Client: The target is serine arginine-rich splicing factor 4-like isoform X14, from Otomorpha.

Target sequence: MQDAVTETGRWAFPLPCGVFQKKVLSLLLDIRHRLKETQPASSAVHIERMDTMEDFELQEQSLSDAQAFDTLVLQISRIGGRNTKDCAHKVLDRLFTNSLMAKFNLKGKGKRGKRPLEGTKVYRAIQEGIMKFDKAATEEFIKGSVAEHLKHAPQRTGGGGFSMP

Starting nanobody: QVQLVETGGGLVQAGGSLRLSCVASGGSSSVSVFGWFRQAPGKERDFVAGIRTNKRRIYYQDSVKGRFTISRDNAKNTVYLQMNSLKPEDTAVYYCKALYLDSYDTFYFTEVWGRGTLVTVSS

The two are predicted to dock like this:
């Protein structure tokens, strides 16, 4: 039996083994809890870049899971940029290769065989992620910036424009 | 055109394993993307796992990661779902989904679903 409480009514070292174990465990649990609260998504943004339409469709299917969708939104919001246009361009470059990007346009009138990006869960995540990062961004500004970047993707792949056979 | 047939469902005790299969037949194109979805009673259909032709890219729902493994045999146009460490909450009708290109003049995939196979995990 330790005499941890002496004439002064205060603890003394060494603490009784059970008291010490309880204190240490309590502190460890508190530290673990605080680490969970301060451990949002990793500070290193890691998004697997999509290179093919198959990659896009797999990603689109996975986003039917609300947790996966919210995770992607958060990851996108941490990409950043100097302004809304720069942010939209950086987000697209992180998510898509130029070769895949060239197969899309924003509204998808279907001309030249391009796939519409608007209306997809991927685009919704892009929009929400940018707006989470940039509170001043509007949907219209984001649409314009995305459409412009998609339109110029064939030029960035080093060739003539996209054409249909 | 493409038709999907799932097999391998059944009753299993918690902690057990099942292997689901889905064979795609018909049509003139091979399947580009296979997916597994599930629908528990009273819930919406959830994505479980997906795999593309070259098997390089695979996605899993977080709740099944580490327990379920998707694979495919391109020669047989078949997708598999190996389900290990099954839990009662995995009880659902499991559906196979296939995406394929019907015409190469378009970038839209044609979507087809199987009829589903029931998996019941008892405690």
């Amino acid at each position: 039996m330790q005499d941890a409480v002496t004439e002064t009514g205060r603890w003394a070292f060494p603490l009784p083994c059970g008291v010490f174990q309880k204190k240490v465990l309590s502190l460890l649990l508190d530290i673990r809890h605080r680490l969970k609260e301060t451990q949002p998504a990793s500070s290193a943004v890691h998004i697997e870049r999509m290179d093919t339409m198959e990659d896009f469709e797999l990603q689109e299917q996975s986003l039917s899971d609300a947790q996966a969708f919210d995770t992607l939104v958060l990851q996108i919001s941490r990409i950043g940029g100097r302004n809304t246009k720069d942010c939209a361009h950086k987000v697209l470059d992180r998510l898509f290769t130029n070769s895949l990007m060239a197969k899309f346009n924003l509204k998808g009138k279907g001309k030249r065989g391009k796939r519409p990006l608007e209306g997809t869960k991927v685009y919704r995540a892009i929009q929400e992620g940018i707006m989470k990062f940039d509170k001043a961004a509007t949907e219209e500004f984001i649409k314009g910036s995305v459409a412009e970047h998609l339109k110029h993707a064939p030029q960035r792949t080093g060739g003539g424009g996209f054409s249909m056979p | 055109q493409v038709q999907l047939v799932e097999t391998g469902g059944g009753l299993v005790q918690a902690g057990g394993s099942l292997r689901l299969s889905c064979v795609a037949s018909g049509g003139s194109s091979s399947v580009s993307v296979f997916g597994w979805f599930r629908q528990a009673p009273g819930k919406e259909r959830d994505f479980v796992a997906g795999i593309r032709t070259n098997k390089r890219r695979i996605y899993y729902q977080d709740s099944v990661k580490g327990r379920f493994t998707i694979s495919r045999d391109n020669a047989k146009n078949t997708v598999y779902l190996q389900m290990n460490s099954l839990k009662p909450e995995d009880t659902a009708v499991y559906y196979c989904k296939a995406l394929y290109l019907d015409s190469y003049d378009t970038f839209y995939f044609t979507e087809v679903w199987g009829r589903g196979t029931l998996v019941t995990v008892s405690s």

Consultant: Every structure and binding effect here is a model's prediction, with nothing measured experimentally.

Client: Numbering sequentially along each chain, what do the binder mutations K97H and F107Y do?

Consultant: Computed binding stays about level, so neither is kept. In CDR3, histidine preserves the lysine's hydrogen bond to target Q61 but loses its packing there. Y107 still touches target K103 while exchanging G113 and F162 for M53 and R115. The framework gains contacts with target D65, and binder Y108 loses target P116.

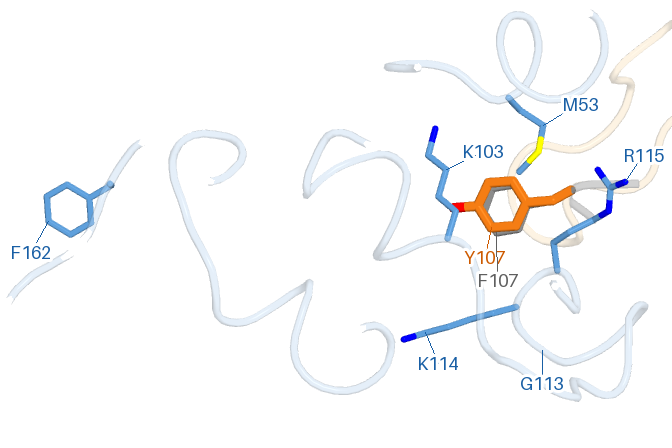
F107Y near target M53, K103 and R115, with the old side chain gray, the new one orange and target residues blue. Each close-up shows one of several predicted models, with close polar atoms joined by dashes; the discussion ignores those that don't recur across predictions.

Client: What about R57S?

Consultant: It comes out far behind in the prediction and is dropped. R57, in CDR2, forms salt bridges with target E48 and D55, hydrogen-bonds to the R49 backbone and rests against L58. Serine has neither the charge nor the reach, which probably explains why the variant has no reliable bound position.

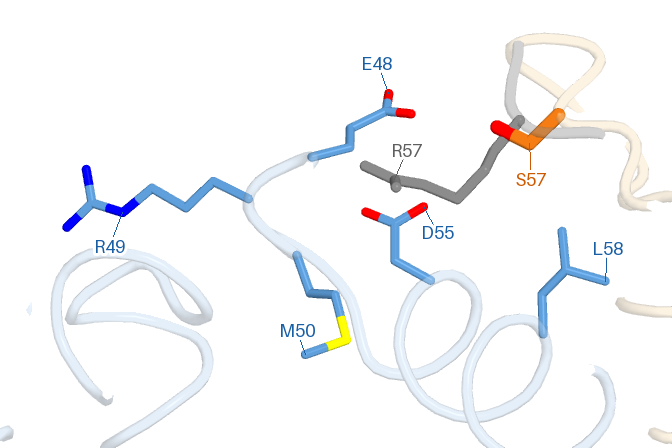
R57S beside target E48, R49, D55 and L58.

Client: How does V33N fare?

Consultant: It is expected to reduce affinity sharply, so valine stays. This CDR1 residue lies against target E54 and L58, whereas the asparagine variant cannot be placed with confidence. A polar amide is probably costly to bury beside leucine.

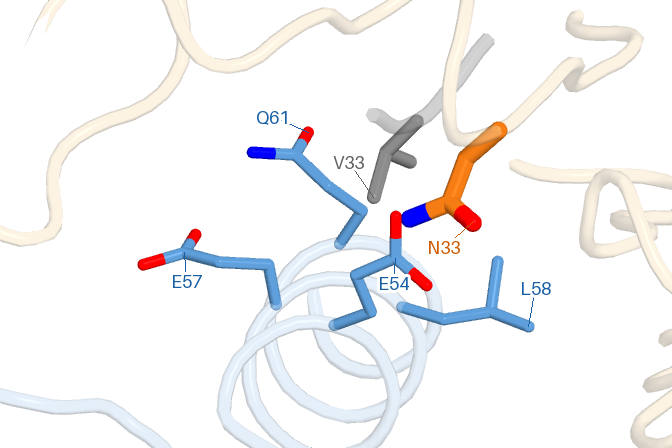
V33N with target E54, E57, L58 and Q61.

Client: And F107N?

Consultant: That is computed to be favorable and becomes the working design. The phenylalanine lay against target K103, G113 and F162. Asparagine touches M53 and G113 instead, and hydrogen-bonds to the G113 backbone. That bond may outweigh the loss of binder Y108's contact with target P116, and the approach of binder D62 to the similarly charged target D65.

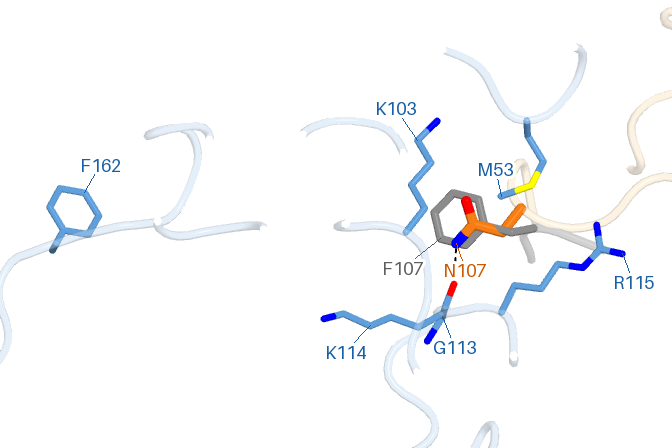
F107N among target M53, K103, G113 and F162.

Client: What happens with R57Y?

Consultant: Computed binding goes down steeply, and R57 is retained. No dependable complex emerges. Tyrosine is large and can hydrogen-bond, but it cannot replace the salt bridges to target E48 and D55, suggesting that bulk alone is insufficient.

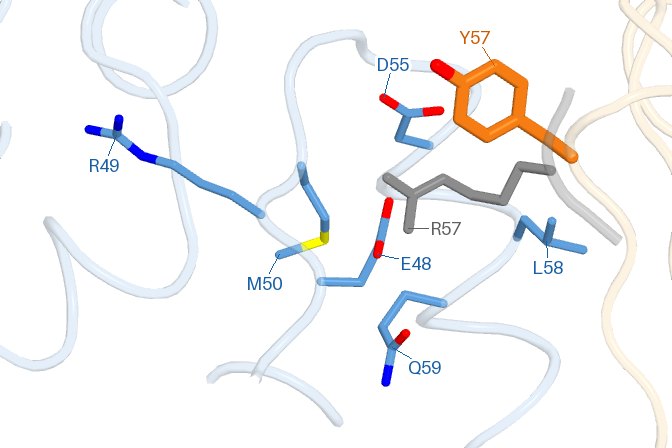
R57Y beside target E48, D55 and L58.

Client: Suppose R57N, Y59G and K97Y come together?

Consultant: The combination is computed to be strongly unfavorable and is set aside. It removes the arginine's salt bridges, the CDR2 tyrosine that lies along target L58, Q59 and S62, and the lysine that meets target Q61. The binder's placement becomes uncertain, and the blame cannot be divided among the three.

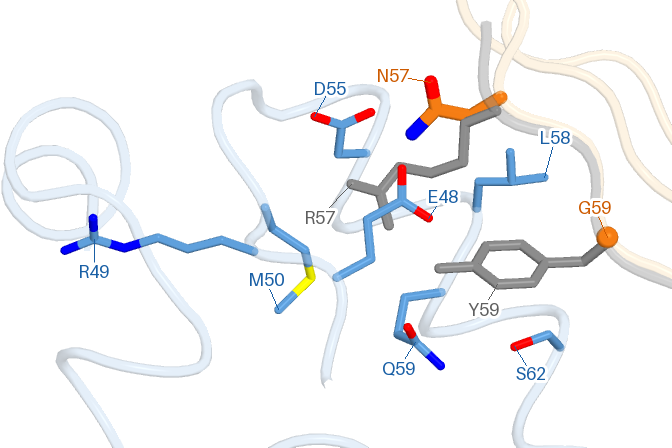
R57N and Y59G laid onto the earlier design's pose, near target E48, D55, L58, Q59 and S62.

Client: What does D105N do?

Consultant: Computed binding goes up, and the mutation is carried forward. The CDR3 aspartate only grazed target G113, while asparagine hydrogen-bonds to its backbone. An amide can donate a hydrogen bond where a charged carboxylate cannot, which may suit this loop. Binder R57 also gains a bond to the target E48 backbone.

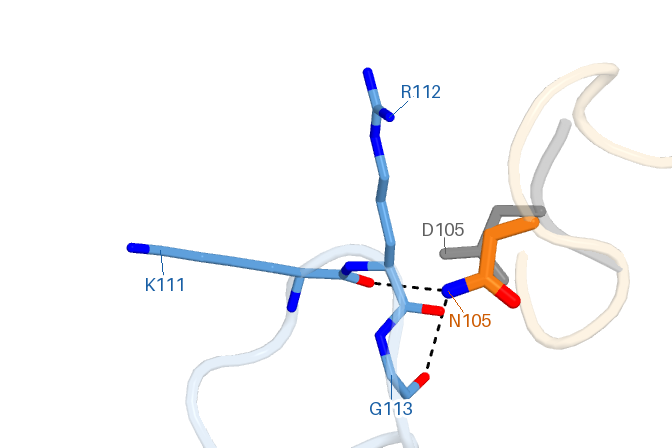
D105N next to target K111, R112 and G113.

Client: How about R52L?

Consultant: It comes out ahead in the prediction and joins the working design. The CDR2 arginine had a hydrogen bond to target T52, a salt bridge with D55, and packing against E54 and L58. Leucine fits against target E54, D55 and L58, while binder K55 takes up a salt bridge with target D55. Plausibly, leucine supplies nonpolar packing while the nearby lysine covers the charge.

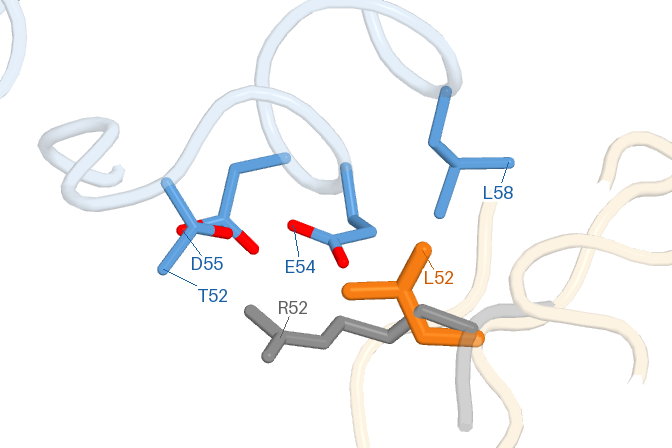
R52L with target T52, E54, D55 and L58.

Client: And S32I?

Consultant: This variant falls far behind in the prediction, so serine remains. S32, in CDR1, only brushes target E54, and with isoleucine there is no trustworthy bound arrangement. Losing so light a contact does not explain the result, though crowding or a changed loop shape might.

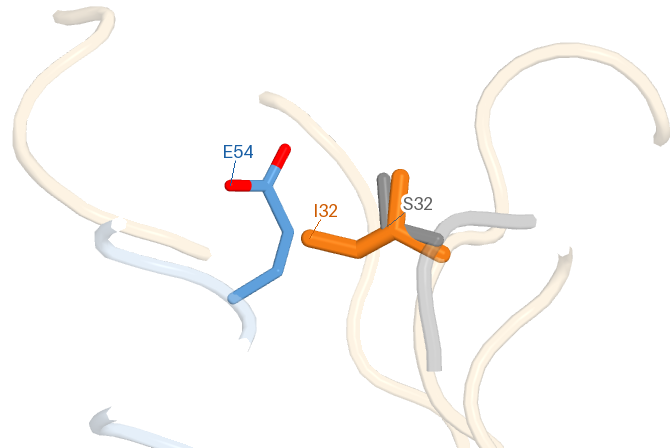
S32I beside target E54.

Client: What comes of G50V?

Consultant: It is expected to reduce affinity greatly and is not kept. G50, in CDR2, makes only glancing contact with target L58, and the valine variant finds no convincing fit. The absence of a side chain may be what lets the target helix approach.

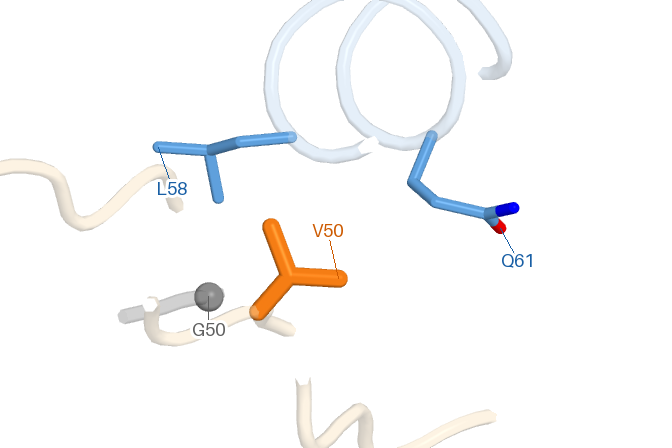
G50V near target L58 and Q61.

Client: What about V33I with L101P?

Consultant: Together they are expected to enhance affinity, and both are adopted. Isoleucine keeps position 33 nonpolar, touching target E54 and E57 where valine touched E54 and L58. In CDR3, residue 101 skims target E54 both before and after. Better packing or a loop stiffened by proline could contribute, but neither mutation is seen alone.

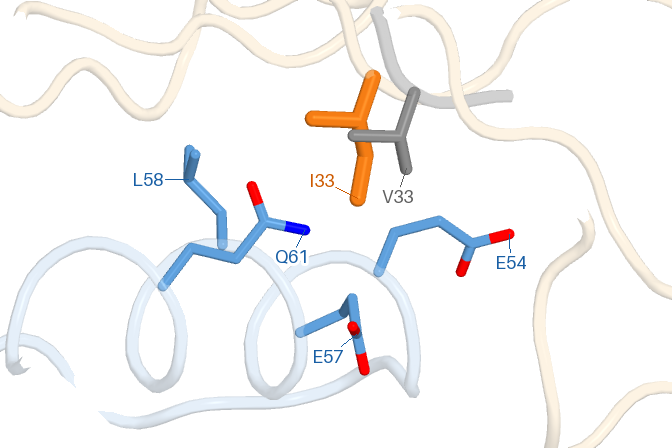
V33I with target E54, E57 and L58.

Client: How do L52K and N107R fare?

Consultant: Computed binding goes down by a wide margin, leaving the working design unchanged. Lysine trades leucine's packing against target E54, D55 and L58 for a salt bridge with D55. Arginine keeps the bond to the target G113 backbone and touches K114 and R115, but contacts with M53 and K103 and a backbone hydrogen bond to R115 disappear. Binder S32 gains a bond to target E54. The new contacts apparently fail to repay the losses, though either mutation could be responsible.

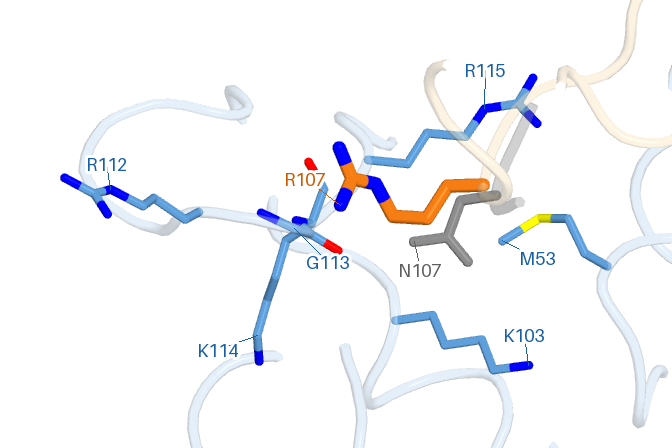
N107R among target M53, K103, G113, K114 and R115.

Client: And L99Y with Y108W?

Consultant: The prediction is essentially a tie, so neither is adopted. Both sit in CDR3. Tyrosine keeps leucine's contact with target E57 and adds packing and a hydrogen bond to target Q61, while tryptophan extends from target R115 to P116. Binder E111 also ends up near target E57, and their repulsion may offset the additions.

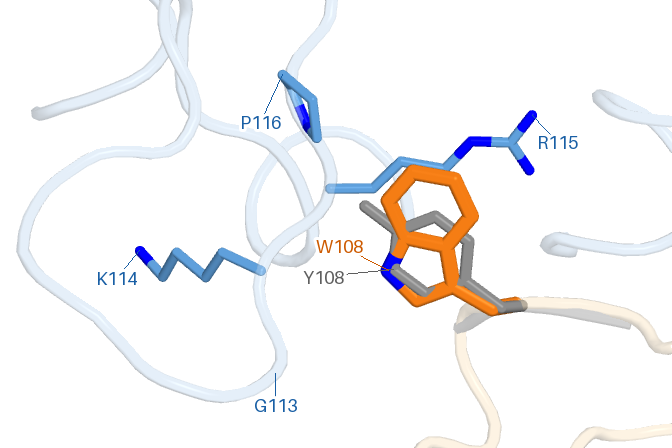
Y108W beside target R115 and P116.

Client: What does Y108F do?

Consultant: Expected affinity hardly changes, and tyrosine stays. Without the hydroxyl, the ring touches target K114 and P116 as well as R115. However, binder L52 loses contact with target D55, and binder N107 loses its backbone bond to target R115, so the changes may cancel.

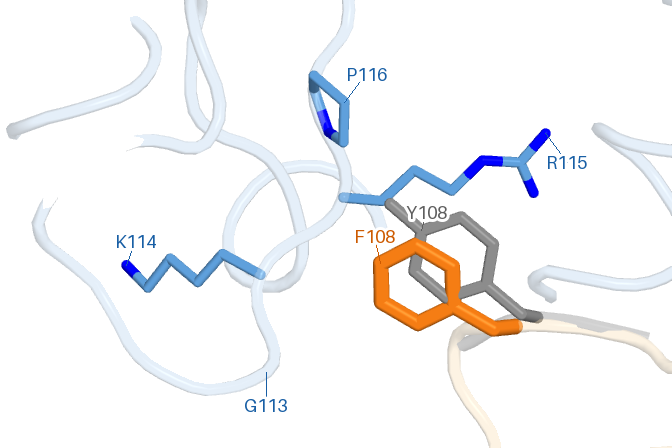
Y108F near target K114, R115 and P116.

Client: What happens with N54R, L99S and Y108L?

Consultant: The trio is computed to be favorable and becomes the working design. Binder residue 54, in CDR2, has no consistent target contact in either form. Serine replaces leucine's packing against target E57 with a hydrogen bond to target Q61, and L108 leans on target R115 as tyrosine did.

Binder N105 gains bonds to the backbones of target G110 and K114, which may help. Against that, binder I33 loses target E54, binder N107 loses its backbone bond to target R115, and binder E111 nears target E57. No single mutation can be credited.

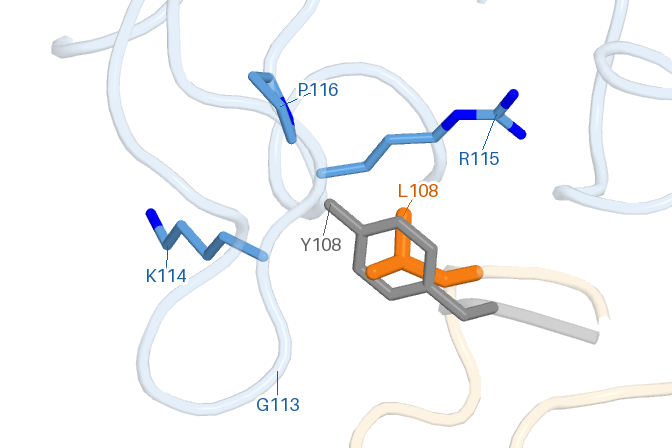
Y108L alongside target G113, K114, R115 and P116.

Client: What about reverting with S99L?

Consultant: It comes out roughly even in the prediction, so serine is kept. Leucine gives up the hydrogen bond to target Q61 but packs against E57 and Q61. Binder K97 now bonds to target Q61, binder R57 bonds to the target E48 backbone, and binder E111 is no longer close to target E57. This suggests that the preceding gain did not depend on serine.

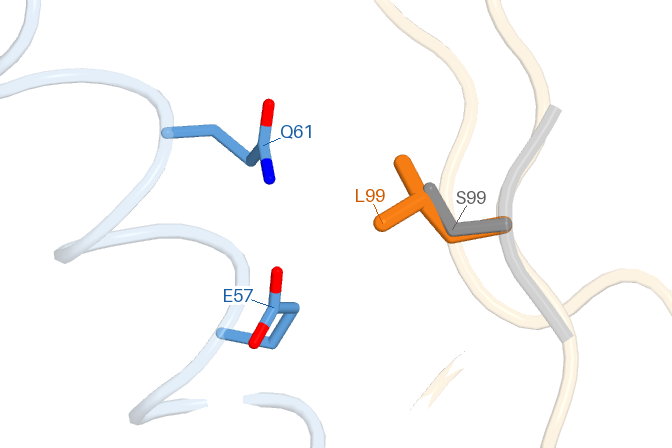
S99L with target E57 and Q61.

Client: Which design is best overall?

Consultant: The one carrying V33I, R52L, N54R, L99S, L101P, D105N, F107N and Y108L. It comes out far ahead of the start in the prediction, with a confidently modelled interface.

Final sequence: QVQLVETGGGLVQAGGSLRLSCVASGGSSSVSIFGWFRQAPGKERDFVAGILTRKRRIYYQDSVKGRFTISRDNAKNTVYLQMNSLKPEDTAVYYCKASYPDSYNTNLFTEVWGRGTLVTVSS

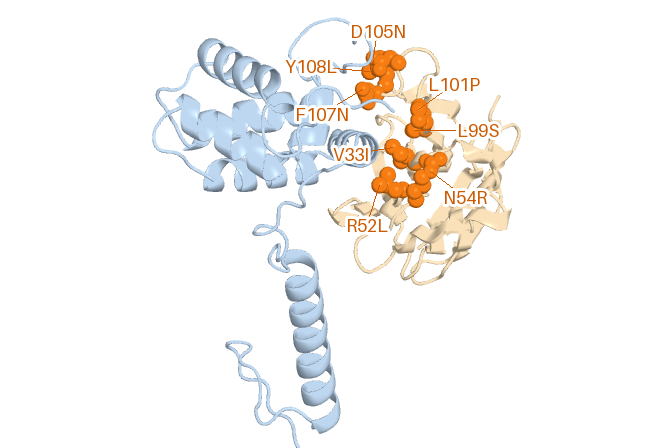
The final complex, with the target pale blue, the binder pale orange and side chains that differ from the start as orange spheres.

Client: What does this target want from a binder?

Consultant: The predictions favor positive charge facing target E48 and D55, supplied by binder R57 with support from K55 at D55. Along the target's helical stretch from M53 to S62, they favor nonpolar side chains at binder positions 33 and 52. The binder's aromatic F47, Y59 and F109 also line this surface, though their individual contributions are not isolated.

At the target loop around G113, the predictions favor asparagines at binder 105 and 107, which hydrogen-bond to the backbone. Binder positions 99 and 108 are more tolerant, and larger rings there bring no clear computed gain.

They argue against replacing binder R57, putting a polar amide at 33, adding branched bulk at S32 or G50, or introducing positive charges at 52 and 107 together.